Interviewer: The target is an SMI1-KNR4 cell-wall protein from Marininema halotolerans: MSKQEMIVQMMRDYAVKGEDYFDPMPESKLKEAEALLEVNFPDSYKWYIQNYGHGGLEGVEILGIAQIAMPVVETTIDYRQYGLPQQYIVIEDCGEYVYCLDTSRMENEECPIINWAIWEPIPIDEFDDFYSFLIDRFQGTIDNMDDDDEL

The starting binder is a nanobody: QVQLVESGGGLVQAGGSLRLSCAASGFTFSIYAMGWYRQAPGKEREFVAAIGWDGEIAYYADSVKGRFTISRDNAKNTVYLQMNSLKPEDTAVYYCAVKLFSSSTGKTNGMYWGQGTQVTVSS

Predicted structure:
């Protein structure tokens, strides 16, 4: 099973009631976001936006593009005011730290995912690509759901 | 500081028109979606209209579709609500809104509101 197929299965099996609908986004909105941020997105992240737009499983809000909002653009530009490097794109805001695409290290249309915080001068490499990041984040929240599924 | 200031409310007879304005500051207005909500006495605040960052896509509540038009002027950091064919059930305080997704520097991911402007439609 490919990583993409694993993500599709996770979304189908665990999407929260009343939040089952995601808005797929056309390539034109992707290109607009890339232009505003002055970067190229990795293919895996483009695939996610084109199929789901914005959001994810409970507790994991992947910043993307919606019909009238661009959370990935909005959040990334906001963090740039506090020292986020131009090549880092914020894809999840965890409060005290953010997960970012490091688009300066694009290889084979993919890039690593790093952990960055305003008060920490050195980013931490955490995942090789967006698919690996997403599977890990989703599996983490799925494991917590299993602990709480009594009724 | 996010600041949203609504204006243009007032008293109008049924069938009349009003244009609301919302001046925005404290964020990069041109890349955010903007919205209008309203709250009648004793009711929960409800969605009225929203407009995308570049003004190309707008959404409306069914109750106002065809009568209200949302627009924006990114050069003036202003969002508008043109309200035509007003009905008594449109009577409410109207709020301009923006949703911020960033937690930077202690900001909370959530909705920011103006103080509201009263619209009263007499029968």
């Amino acid at each position: 099973m490919s990583k993409q197929e694993m993500i599709v299965q996770m979304m189908r099996d665990y999407a929260v009631k009343g939040e089952d609908y995601f808005d797929p986004m056309p390539e034109s909105k992707l290109k607009e976001a890339e232009a505003l941020l002055e970067v190229n997105f990795p293919d895996s992240y483009k695939w996610y936006i084109q199929n789901y737009g914005h959001g994810g499983l409970e507790g994991v809000e992947i910043l993307g593009i919606a019909q009238i909002a661009m959370p990935v653009v909005e959040t990334t530009i906001d963090y740039r005011q506090y020292g986020l490097p131009q090549q880092y794109i914020v894809i999840e805001d965890c409060g005290e730290y953010v997960y970012c695409l490091d688009t300066s290290r694009m290889e084979n249309e993919e890039c690593p995912i790093i952990n960055w915080a305003i008060w920490e001068p050195i980013p931490i490499d955490e995942f090789d690509d967006f698919y690996s990041f997403l599977i890990d984040r989703f599996q983490g929240t799925i494991d917590n759901m299993d602990d709480d599924d009594e009724l | 500081q996010v600041q949203l200031v609504e204006s243009g409310g007032g008293l109008v007879q049924a069938g009349g028109s009003l244009r609301l304005s919302c001046a925005a500051s404290g964020f990069t207005f041109s890349i955010y979606a903007m919205g209008w909500y309203r709250q009648a006495p004793g009711k929960e605040r409800e969605f009225v209209a929203a407009i995308g960052w570049d003004g190309e896509i707008a959404y409306y509540a069914d109750s106002v579709k065809g009568r209200f038009t949302i627009s924006r002027d990114n050069a003036k950091n202003t969002v508008y609500l043109q309200m035509n064919s007003l009905k008594p059930e449109d009577t409410a305080v109207y709020y301009c809104a923006v949703k911020l997704f960033s937690s930077s520097t202690g900001k909370t991911n959530g909705m920011y509101w103006g103080q509201g402007t009263q619209v009263t439609v007499s029968s």

Where do they meet?

Designer: At a patch of target helices and loops, where nonpolar Ile68, Ala69, Met70, Pro71 and Ile77 lie among polar residues such as Glu32, Gln67 and Glu74. All three of the binder's CDR loops take part. The structures are models, so every effect on binding is a prediction. Numbering runs sequentially along each chain, without an antibody scheme.

Interviewer: What does I57W do in the binder's CDR2?

Designer: It scores below the starting design. Ile57 packs against the target's Ile68, whereas the tryptophan version has no reliable placement. The large ring may be hard to fit there.

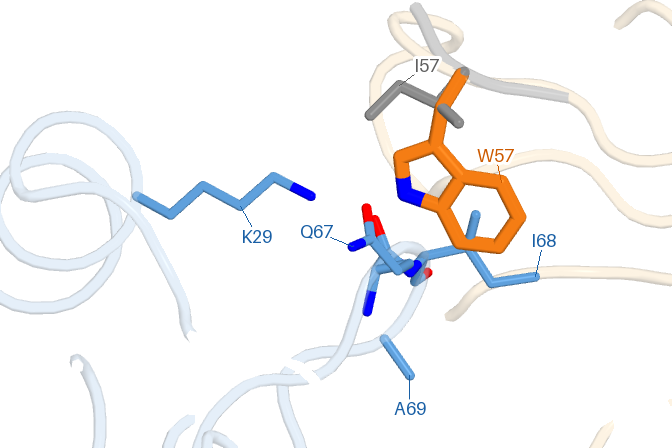
I57W overlaid on the earlier pose, with the old side chain gray, the new one orange and target residues Lys29, Gln67, Ile68 and Ala69 blue. Only one of the repeated predictions is pictured each time, with dashes for its possible hydrogen bonds; only those that persist from model to model count as bonds in the text.

Interviewer: And K99I, in CDR3?

Designer: Computed binding goes up sharply, making this the best design so far. Lys99 only grazes the target's Glu74, and Ile99 makes no consistent contact. Elsewhere, the binder's Ile31 gains target Val73, while its Ser102 and Ser103 lose hydrogen bonds to target Asp78 and Asp93. These contacts don't explain the gain, though isoleucine may support the loop differently.

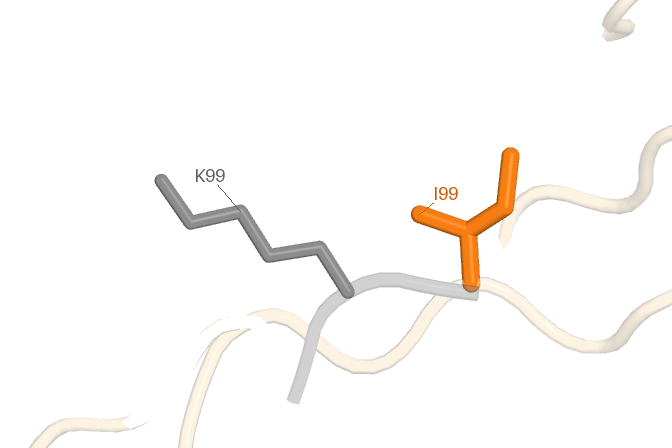
K99I, with no target residue near enough to draw.

Interviewer: With Ile99 in place, how does G52A in CDR2 fare?

Designer: It scores about level, so glycine stays. The added methyl turns a faint contact with the target's Ile68 into packing, but the binder's Ile57 loses its hold on that same residue. One contact seems to replace another.

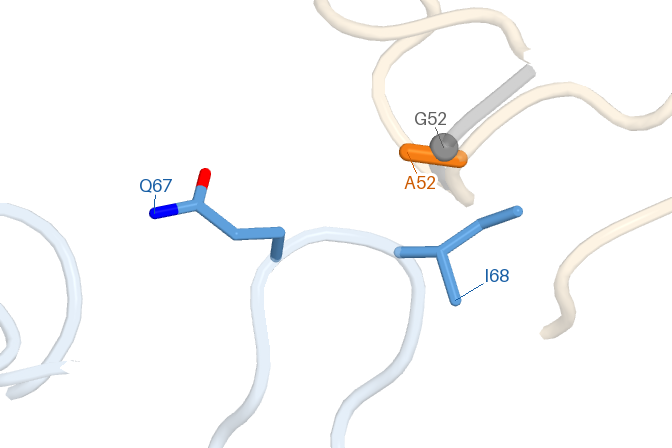
G52A beside target Gln67 and Ile68.

Interviewer: What about K107Y in CDR3?

Designer: The modelled interface improves greatly, and the swap joins Ile99 in the best design so far. Lys107 by now only brushes the target's Asp93, whereas tyrosine packs on its Ile68. The binder's Ser103 also gains a backbone hydrogen bond to target Glu61. A broad ring plausibly covers nonpolar surface that the lysine leaves unused.

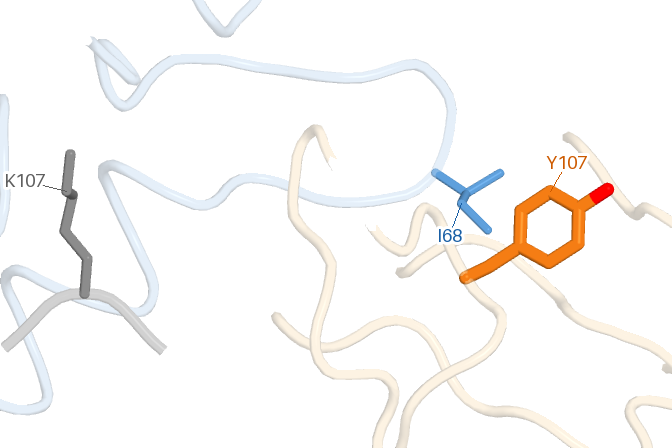
K107Y near target Ile68, with the old binder overlaid on the new pose.

Interviewer: How does A33I in CDR1 compare?

Designer: It scores far below the best design so far. Ala33 already packs on the target's Ile68, and with isoleucine no dependable pose emerges. The space probably fits a methyl group but not a branched side chain.

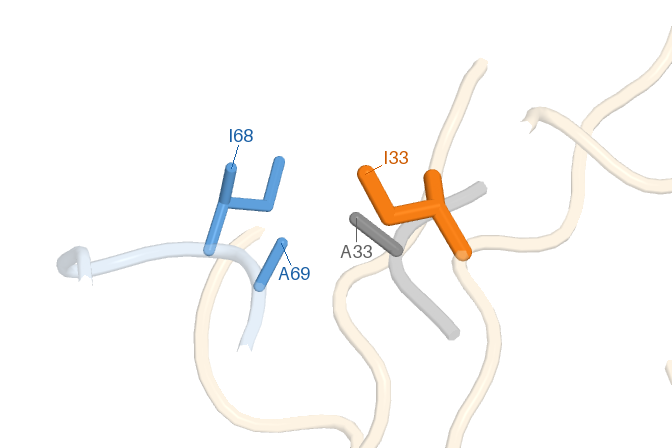
A33I beside target Ile68 and Ala69.

Interviewer: What happens with I31Y, in the same loop?

Designer: Computed binding goes down steeply. In the current design, Ile31 rests against Leu36 on a target helix, while tyrosine leaves the binder's placement uncertain. A long, flat ring may be the wrong shape for this aliphatic contact.

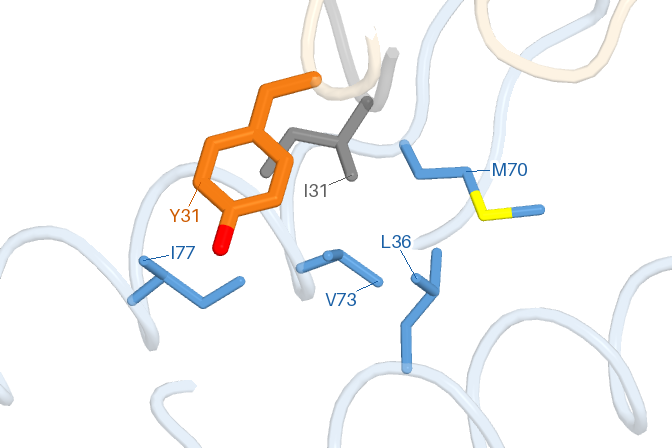
I31Y with target Leu36, Met70, Val73 and Ile77.

Interviewer: Back in CDR2, what about I57T?

Designer: Computed binding hardly moves, and isoleucine stays. Both side chains pack on the target's Ile68. Threonine is smaller and more polar but branches at the same carbon, so, given the tryptophan result, compactness may matter more here than hydrophobicity.

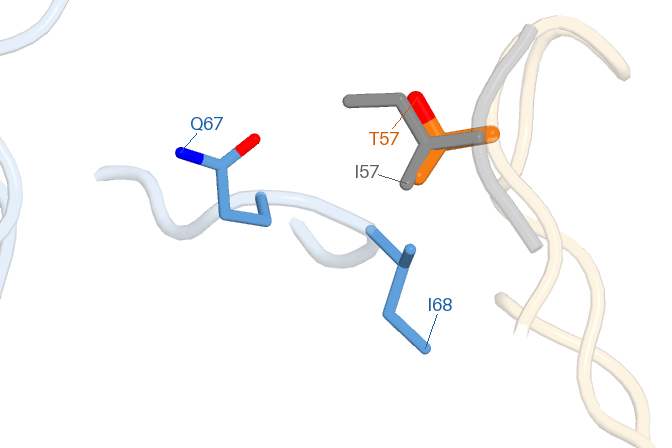
I57T beside target Gln67 and Ile68.

Interviewer: And I31K?

Designer: The modelled interface deteriorates badly. Ile31's packing on the target's Leu36 gives way to a salt bridge between Lys31 and target Asp23, with the binder in a different pose. A charged group presumably suits the nonpolar spot poorly, and the new ion pair doesn't compensate.

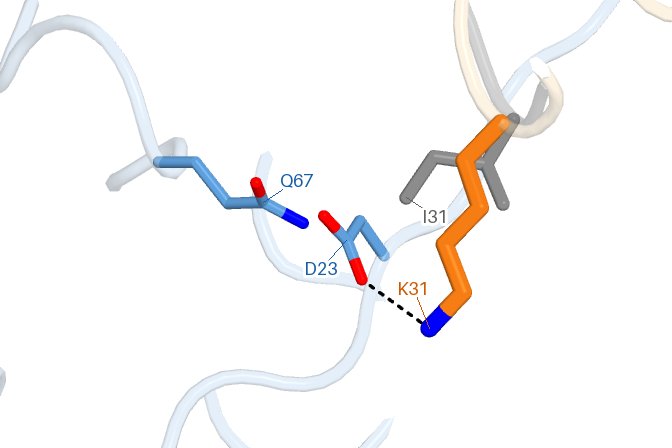
I31K with target Asp23 and Gln67, the old binder overlaid on the new pose.

Interviewer: What does Y32W do next door?

Designer: It scores about even with the best design so far and isn't kept. Either ring packs on the target's Glu74. The binder's Tyr107 picks up hydrogen bonds to the backbone of target Gln67 and Ile68, but with no net benefit.

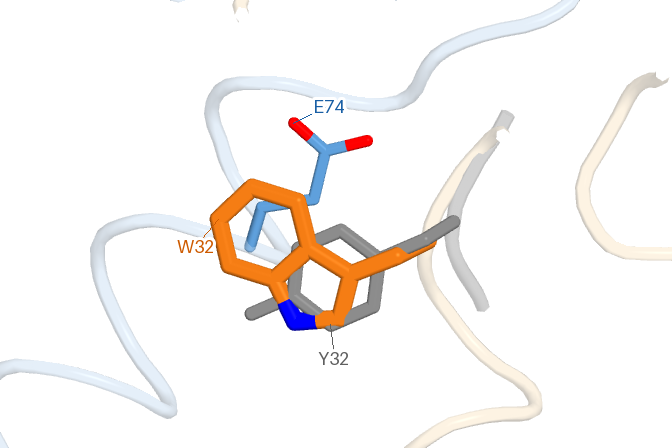
Y32W beside target Glu74.

Interviewer: How about A50P, at the start of CDR2?

Designer: Computed binding goes up, and Pro50 joins Ile99 and Tyr107 in the best design so far. Alanine scarcely reaches the target's Ile68, while proline packs against it. The binder's Ala33, Ile57 and Tyr59 lose contact with Ile68, but its Glu56 gains a salt bridge to target Lys29, plus a hydrogen bond and packing with target Gln67. Proline restricts the backbone, so it may settle the loop into a more complementary arrangement.

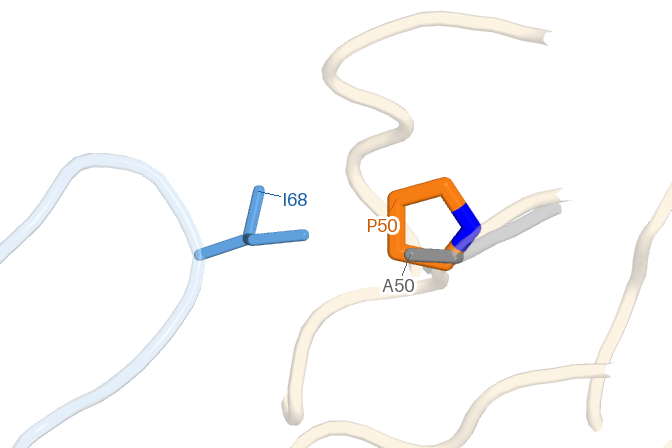
A50P beside target Ile68.

Interviewer: On that background, what does Y32R give?

Designer: Computed binding is essentially unchanged, so tyrosine stays. Arginine keeps the packing on the target's Glu74 and adds salt bridges to both Glu74 and Asp78. The cost of shedding water from those charges may cancel their attraction.

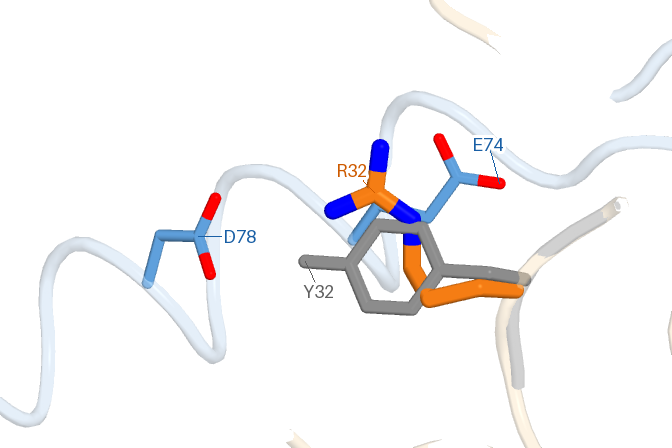
Y32R with target Glu74 and Asp78.

Interviewer: And Y107L?

Designer: That candidate scores below the best design so far. Tyr107 now both packs on the target's Ile68 and hydrogen-bonds to the backbone of Gln67 and Ile68. Leucine keeps only the packing. The binder's Glu56 also loses target Gln67, although its Ile31 gains Val73. Nonpolar bulk seems to do only part of tyrosine's job.

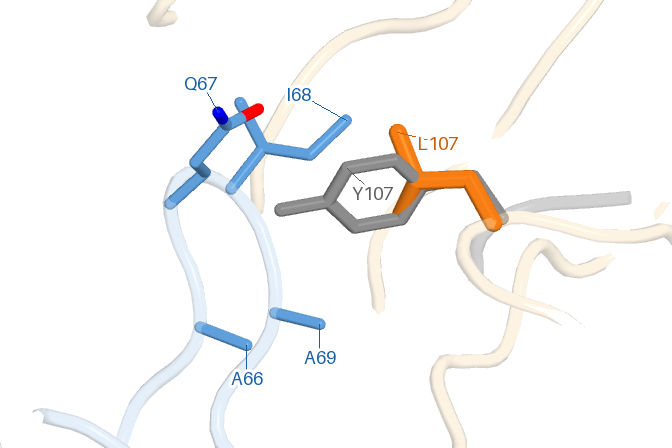
Y107L with target Ala66, Gln67, Ile68 and Ala69.

Interviewer: What comes of G52D?

Designer: A large deterioration in the modelled interface. Where glycine hardly meets the target's Ile68, aspartate presses against it. The pose shifts, and the binder's Glu56 loses its links to target Lys29 and Gln67. Since alanine is tolerated in an earlier candidate, the likely trouble is the charge or extra bulk beside a nonpolar residue.

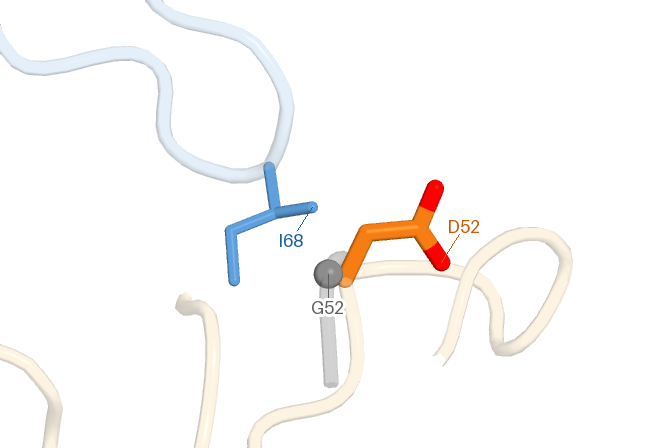
G52D beside target Ile68.

Interviewer: How does Y107S fare?

Designer: It scores far below the tyrosine version. Serine has no lasting contact, so both the packing and the hydrogen bonds to the target backbone go, and the binder's Ala58 also loses target Ile68. Serine has a hydroxyl too, but apparently lacks the reach to use it and the bulk that leucine offers.

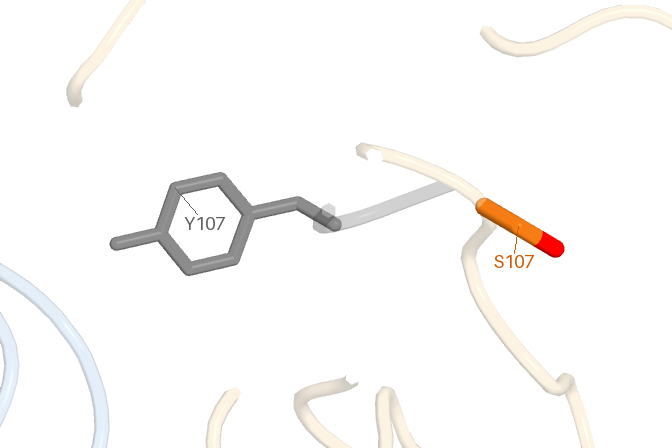
Y107S, with the old binder overlaid on the new pose and no target residue near enough to draw.

Interviewer: What about S103W, also in CDR3?

Designer: The modelled interface holds about steady, and serine stays. Ser103 hydrogen-bonds to the target's Glu61, partly through the backbone. Tryptophan retains that bonding and spreads over target Asp20, Phe22 and the stretch from Gly55 to Glu61. Why the extra packing earns nothing is unclear, but more contact need not mean stronger predicted binding.

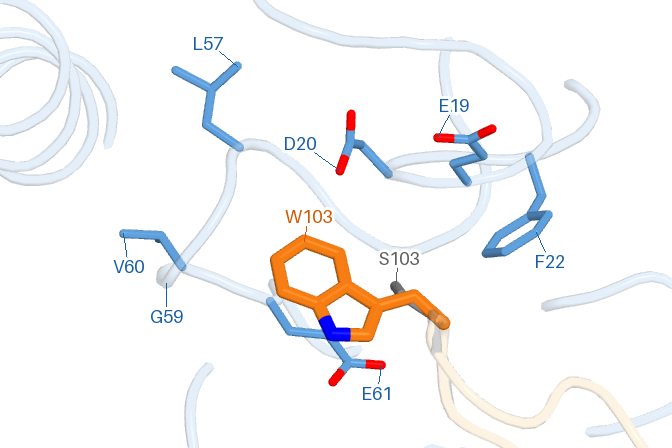
S103W with target Glu19, Asp20, Phe22, Leu57, Gly59, Val60 and Glu61.

Interviewer: And Y32H in CDR1?

Designer: Computed binding goes down a long way. Tyrosine lies against the target's Glu74, but histidine yields no trustworthy pose. Tyrosine, tryptophan and arginine are all larger, so histidine may offer too little reach or surface, although the contacts can't confirm that.

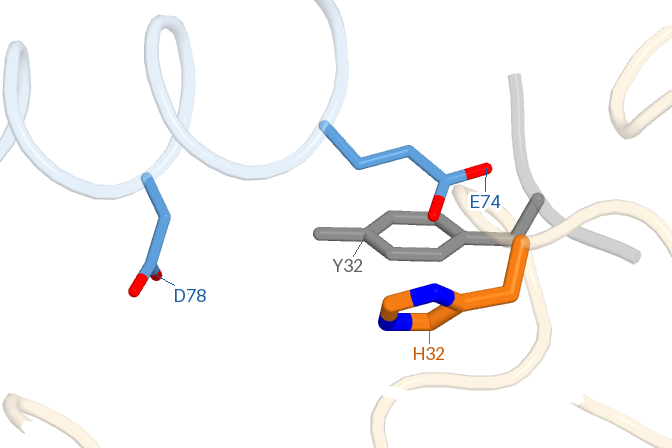
Y32H with target Glu74 and Asp78.

Interviewer: What does I31L do?

Designer: It scores far below the best design so far. Ile31 packs on the target's Leu36 and Ile77, whereas leucine meets target Tyr21 in a shifted pose. The binder's Trp53 loses its hydrogen bond to target Glu32 and its packing on Ile68, and binder Glu56 loses target Lys29. With tyrosine and lysine also disfavored, isoleucine's particular shape seems to matter, beyond being nonpolar.

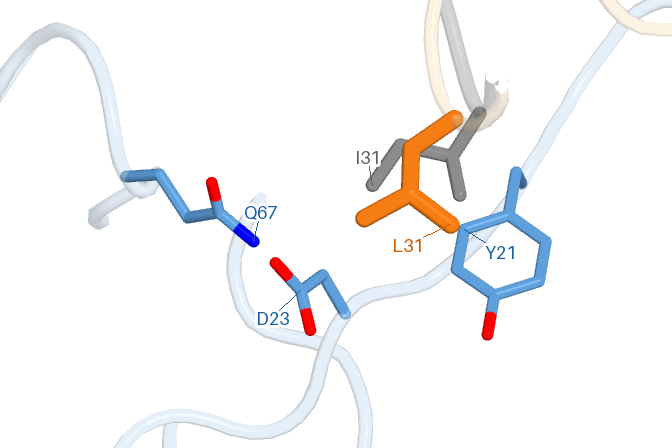
I31L with target Tyr21, Asp23 and Gln67, the old binder overlaid on the new pose.

Interviewer: And S102V, in CDR3?

Designer: The modelled interface deteriorates sharply. Ser102 only skims the target's Glu61, and valine finds no regular partner. Yet the pose shifts, with the binder's Glu56 losing its packing on target Gln67 and Ile68, and its Ala58 losing Ile68. Direct contacts at position 102 don't account for this, but a branched side chain may alter the loop's shape.

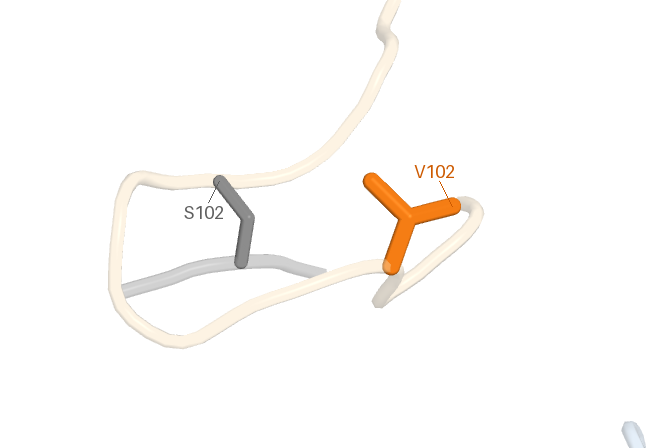
S102V, with the old binder overlaid on the new pose and no target residue near enough to draw.

Interviewer: Which design is best overall?

Designer: The one carrying K99I, K107Y and A50P. It scores far above the start, and its interface is predicted with confidence.

Its sequence is: QVQLVESGGGLVQAGGSLRLSCAASGFTFSIYAMGWYRQAPGKEREFVAPIGWDGEIAYYADSVKGRFTISRDNAKNTVYLQMNSLKPEDTAVYYCAVILFSSSTGYTNGMYWGQGTQVTVSS

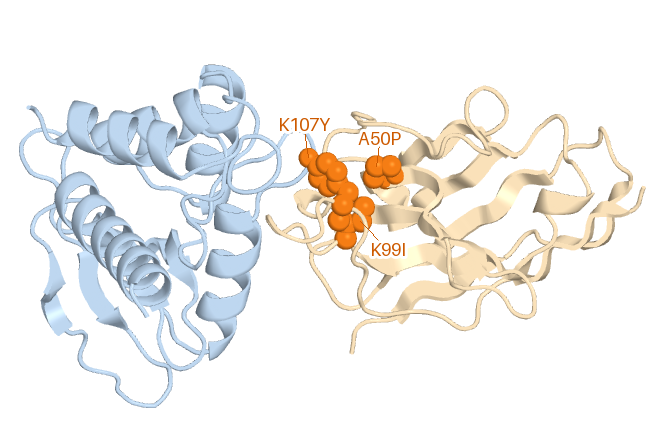
The final complex, with the target pale blue, the binder pale orange and the side chains that differ from the start as orange spheres.

Interviewer: So what does this target want from a binder?

Designer: The predictions favor close packing around the target's Ile68, supplied by the binder's Pro50, Trp53, Glu56, Ala58 and Tyr107. Position 107 does best with a ring that can both pack and hydrogen-bond to the target backbone. Binder position 31 favors isoleucine against target Leu36 and Ile77, position 32 a large side chain against target Glu74, and position 99 isoleucine over lysine, apparently indirectly.

Polar links run from binder Glu56 to target Lys29 and Gln67, from binder Trp53 to target Glu32, and from binder Ser103 to target Glu61. The binder's Phe101 covers target His54, Ala66, Ala69 and Pro71, though no swap tests it, Trp53 or Glu56.

The models argue against added bulk at binder positions 33 and 57, aspartate at 52, histidine at 32, valine at 102 and replacing Ile31, even with leucine. Extra salt bridges or a wider footprint don't by themselves raise computed binding.